Side-chain replacements in a nanobody directed against a Varibaculum oxidoreductase

A surface that mixes carboxylates with hydrocarbon poses a chemical problem: a binder must cover the nonpolar groups without stripping the charged ones of water and leaving them unpartnered. The site studied here was such a surface, on a Gfo/Idh/MocA family oxidoreductase from Varibaculum, possibly a single domain of the enzyme. All structures and binding changes described are computational predictions, not experimental observations.

Target sequence: MLKFGLLGAGRIGHVHAKTLAANPDASLEVVFDIRQEAADELAKKYGGRGVTDEKEIWDNPDIDAVIIGSPTPLHVPHIIAAAKSGKAALCEKPVAMETAKVEELREALKGLDPTVMMGFNRRFDP

Starting nanobody (VHH): EVQLVESGGGVVQPGGSLRLSCAASGSDFSLYRMAWYRQAPGKQRELVALIDTVGITKSADSVKGRFTISRVNAKDTVYLQMNSLRPEDTALYYCYMYRVVRLRRLEYWGQGTLVTVSS

Computed backbone of the complex, before any changes:
Amino acid sequence: MLKFGLLGAGRIGHVHAKTLAANPDASLEVVFDIRQEAADELAKKYGGRGVTDEKEIWDNPDIDAVIIGSPTPLHVPHIIAAAKSGKAALCEKPVAMETAKVEELREALKGLDPTVMMGFNRRFDP
Amino acid sequence: EVQLVESGGGVVQPGGSLRLSCAASGSDFSLYRMAWYRQAPGKQRELVALIDTVGITKSADSVKGRFTISRVNAKDTVYLQMNSLRPEDTALYYCYMYRVVRLRRLEYWGQGTLVTVSS
């Protein structure tokens, strides 16, 4: 069973949480949103616990993967955080709207584990 | 081929200590999360402790404060330091190694090492 963290408890976050809840091979463990009530509401409905501090996901070794349901400008930062914490990341398209942001991602991932980066790349470019 | 070889099991008195080791080969150890599971007779296999690729750990409530998982990537080895052992810790202890690839666990199990805590 893969254990997931969810970044973002908005409309897109609810779609992903519903999909995870329907999958017997996945579980939602932690939901992050800057709005505590939004995170709690989603977690109450689909599982896990709501938090307002991203470190509750990054520093949790029980979490295998994250779904990035945040606004597009946060996609690259969240992908980098997942890689640095050794977690797989699933990100909504688009990953970034600009070539400069794609290059920023490439530079930030330099020196990180190629296998973590490979799994990460495949999930974002099916 | 990937292999996991546990060692360090044995018979110990209540209150004693043991250190389990698990040596991995055939893979890039640093890419994998490591864990110890145990299975007592008539019980389901349960997680004892987990350490991720960056060294952050989690332990089961039943062993919290008594067991410590650690890893030395340079030696391709994970350890379980078991202190204040109790009869209920008697079990076959399994090394578990995994990573997430394309939304699946690519996982490997050791053969197990027996720990017996008896007076």

Residues are numbered sequentially along each chain, not by an antibody scheme. The nanobody's CDR1 and CDR2 lay against a target loop running from Pro61 to Asp64, while CDR3 reached both Asp64 and the strand residues Leu2, Ala88 and Leu90. Each round altered the parent sequence, meaning the best nanobody so far.

1. Changing arginine 99 to asparagine and arginine 104 to glutamate, both in CDR3, gave a much poorer predicted binder. Arg99 had made no consistent target contact, and Arg104 had only grazed the target's Leu2. The variant could not be placed reliably. Losing positive charge near an acidic surface may have mattered, but the contacts offered little explanation.

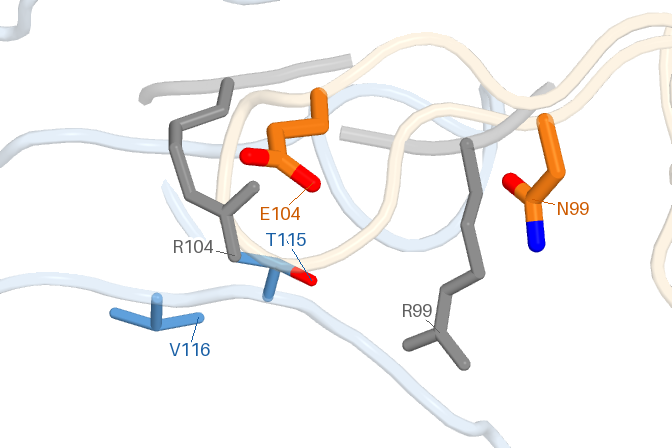
Arginine 99 to asparagine and arginine 104 to glutamate, with old side chains gray, new ones orange, and target residues Thr115 and Val116 blue. Dashes in these pictures mark polar contacts in a single prediction; only those that persist from model to model count as bonds in the text.

2. Isoleucine 56 to phenylalanine in CDR2, together with arginine 99 to glycine, was strongly disfavored by the calculation. Ile56 had rested against the target's Asp59 and Pro61, and the variant had no dependable binding geometry. The ring may have been too bulky, or glycine may have loosened CDR3.

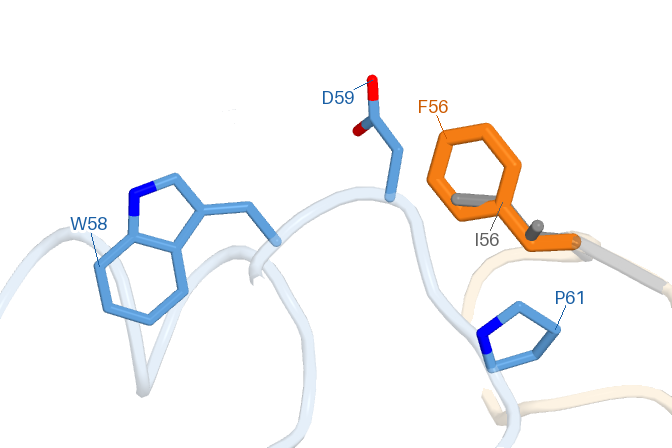
Isoleucine 56 to phenylalanine, laid onto the parent's pose, with target Trp58, Asp59 and Pro61.

3. Replacing arginine 33 with glycine and valine 100 with lysine was expected to reduce affinity sharply. In CDR1, Arg33 had formed a salt bridge with the target's Asp64 and hydrogen bonds to the backbone of Ile63 and Gly86. In CDR3, Val100 had touched the target's Leu2, Asp64 and Ala88. No convincing complex emerged; either deleting the polar anchor or putting charge against hydrocarbon could have been responsible.

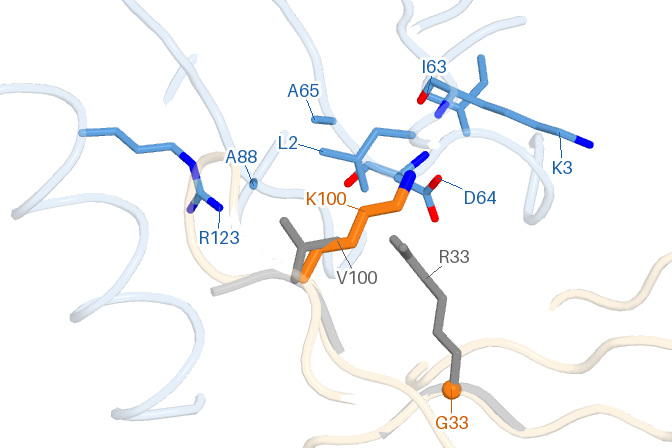
Valine 100 to lysine and arginine 33 to glycine, laid onto the parent's pose, with target residues including Leu2, Ile63, Asp64 and Ala88.

4. Arginine 99 to leucine, alone, was predicted to be highly deleterious. Although the arginine had no stable partner, the variant's placement became uncertain. Its charge or an influence on loop shape may have been needed, and its loss could have sufficed to explain rounds 1 and 2.

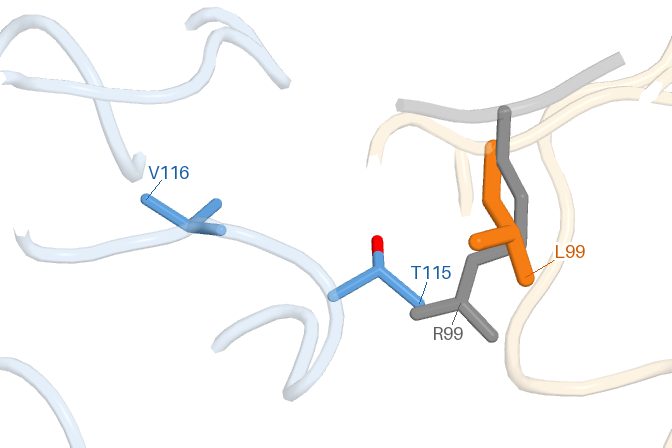
Arginine 99 to leucine, with target Thr115 and Val116.

5. The calculation strongly disfavored leucine 103 to serine in CDR3. Leu103 had lain against the target's Leu90, and no reliable arrangement was found without it. A small hydroxyl side chain presumably could not cover this nonpolar strand residue.

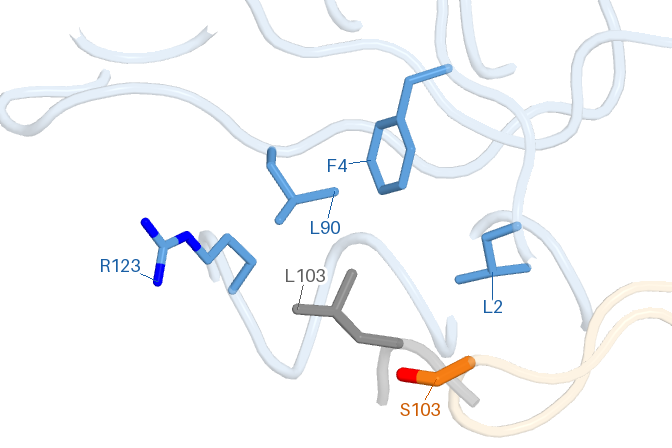
Leucine 103 to serine, with target Leu2, Phe4, Leu90 and Arg123.

6. Shortening leucine 50 to valine in CDR2 produced a poorer predicted binder. Leu50 had met the ring of the target's Pro61, whereas the variant's position was ill defined. Valine is also nonpolar, so reach or shape probably mattered.

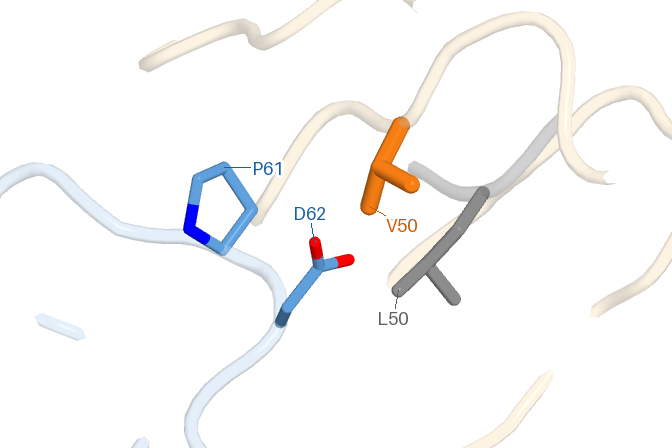
Leucine 50 to valine, with target Pro61 and Asp62.

7. Arginine 105 to leucine in CDR3 was expected to reduce affinity. The arginine had formed a salt bridge with the target's Asp64, which leucine cannot do. That loss plausibly explained why the variant found no settled orientation.

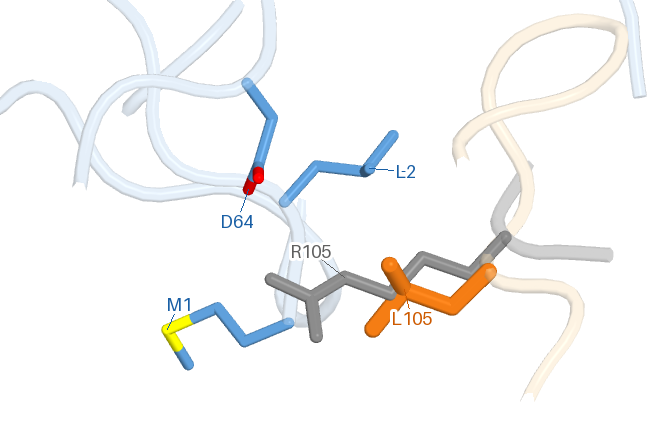
Arginine 105 to leucine, with target Met1, Leu2 and Asp64.

8. With leucine 103 changed to histidine, the nanobody was a far poorer predicted binder. The complex was again unresolved. Histidine offers more bulk than serine, but its flat, polar ring was apparently no substitute for leucine against the target's Leu90.

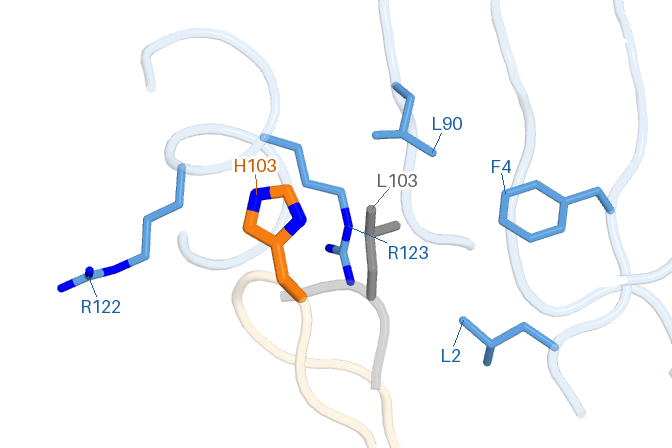
Leucine 103 to histidine, laid onto the parent's pose, with target residues including Leu2, Phe4 and Leu90.

9. Leucine 103 to lysine was predicted to be severely deleterious. No trustworthy geometry replaced the contact with the target's Leu90. Despite its methylene chain, lysine would bring a charge that is costly to bury there.

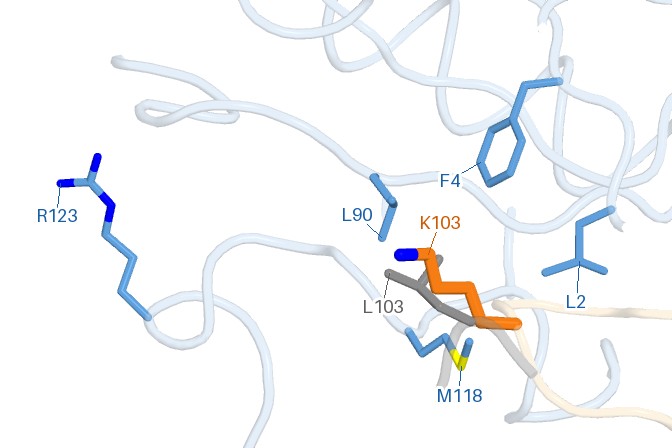
Leucine 103 to lysine, with target residues including Leu2, Phe4 and Leu90.

10. Aspartate 52 to glutamine in CDR2, combined with leucine 103 to isoleucine, was heavily disfavored by the calculation. The original residues had contacted the target's Pro61 and Leu90, respectively, and the variant could not be positioned with confidence. Isoleucine preserves hydrophobicity but branches differently, while glutamine is longer than aspartate and uncharged; their effects could not be separated.

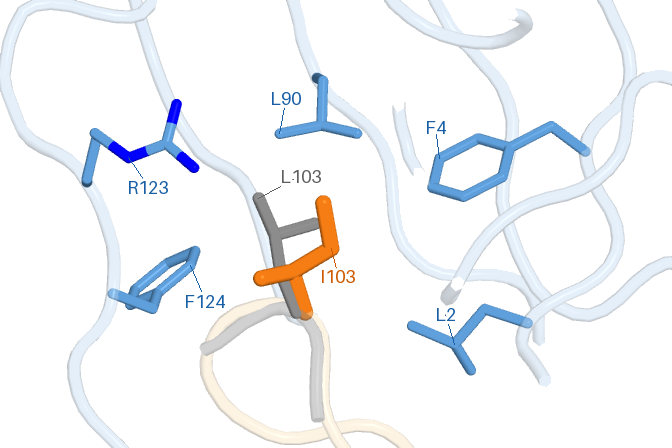
Leucine 103 to isoleucine, with target residues including Leu2, Leu90 and Phe124.

11. Isoleucine 56 to asparagine yielded a better predicted binder. Asn56 kept the contacts with the target's Asp59 and Pro61, and the nanobody's Arg33 gained a hydrogen bond to the Pro61 backbone. An amide may suit the neighborhood of a carboxylate better than hydrocarbon does. This variant became the parent sequence.

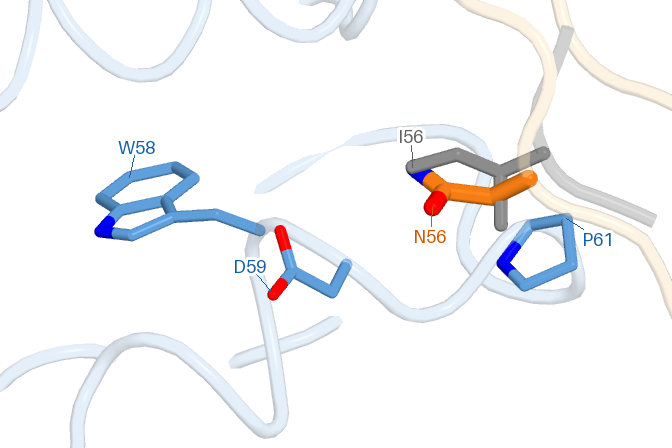
Isoleucine 56 to asparagine, with target Trp58, Asp59 and Pro61.

12. Lysine 58 to serine in CDR2 was expected to enhance affinity. A salt bridge with the target's Asp62 gave way to a hydrogen bond, and the nanobody's Leu50 now touched Asp62 too. The shorter side chain may have allowed a closer fit, outweighing a flexible ion pair. Ser58 joined Asn56 in the parent sequence.

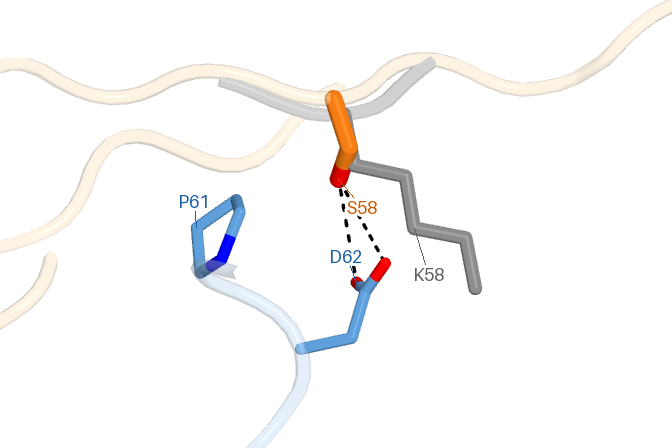
Lysine 58 to serine, with target Pro61 and Asp62.

13. Asparagine 56 to tyrosine with arginine 99 to aspartate was predicted to be strongly deleterious. In this parent, Asn56 lay against the target's Asp59 and Pro61, and Arg99 formed a salt bridge with its Asp113. The variant lacked a credible binding mode. Charge reversal would turn that attraction into repulsion, so the tyrosine could not be judged separately.

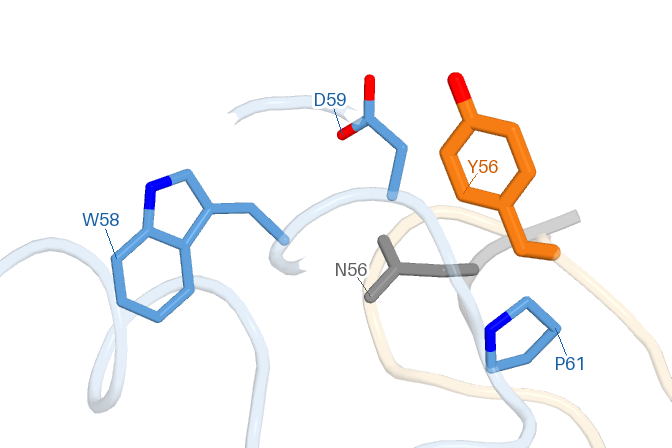
Asparagine 56 to tyrosine, with target Trp58, Asp59 and Pro61.

14. A much poorer predicted binder resulted from asparagine 56 to serine plus serine 58 to threonine. Its placement was unreliable. Serine might have fallen short of the target's Asp59 and Pro61, or threonine's methyl group might have disturbed the hydrogen bond to Asp62.

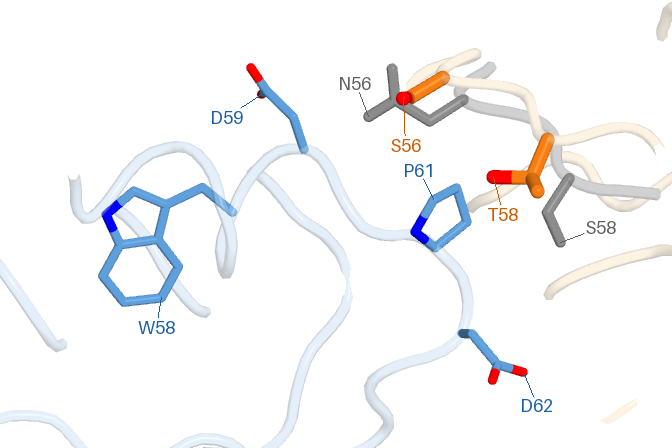
Asparagine 56 to serine and serine 58 to threonine, with target Trp58, Asp59, Pro61 and Asp62.

15. Arginine 33 to lysine, together with arginine 102 to asparagine in CDR3, was favored by the calculation. Lys33 retained hydrogen bonds to the target's Pro61 and Ile63 backbone, lost that to Gly86, and restored a salt bridge with Asp64 that the parent's Arg33 no longer made. It remained near the target's like-charged Lys87. Asn102, like its predecessor, only brushed the target's Met117, while the nanobody's Arg105 gained a hydrogen bond to the Met1 backbone. The compact ammonium group may have fitted the loop better, but neither replacement was tested alone. Both were retained.

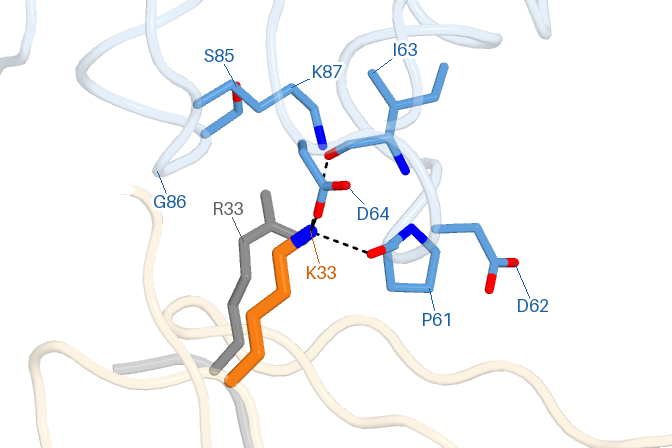
Arginine 33 to lysine, with target residues including Pro61, Ile63, Asp64, Gly86 and Lys87.

The best design thus carried Lys33, Asn56, Ser58 and Asn102. It was a far better predicted binder than the starting nanobody, with a moderately confident modelled interface.

Final sequence: EVQLVESGGGVVQPGGSLRLSCAASGSDFSLYKMAWYRQAPGKQRELVALIDTVGNTSSADSVKGRFTISRVNAKDTVYLQMNSLRPEDTALYYCYMYRVVNLRRLEYWGQGTLVTVSS

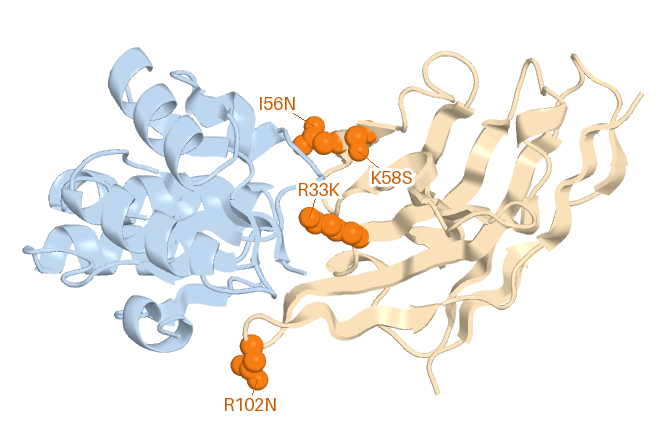
The final complex, with the target pale blue, the nanobody pale orange, and side chains differing from the start as orange spheres.

For this target, the predictions favored positive charge at binder positions 33 and 105, both pairing with the target's Asp64, which also accepted a hydrogen bond from the binder's Tyr98. Arginine was preferred at 99, ultimately opposite the target's Asp113. Along the target's Asp59 to Asp62, they favored compact, neutral polar groups, asparagine at 56 and serine at 58, with leucine at 50 covering Pro61. Nonpolar contact came from the binder's Val100 and especially Leu103, which finally touched the target's Leu2, Leu90, Met117 and Phe124.

The changes to avoid, by these predictions, were polar or charged residues at 103, shortening at 50, and loss of arginine at 99 or 105. Aromatic rings at 56, glycine at 33 and lysine at 100 appeared only in disfavored pairs, so the evidence against them was weaker.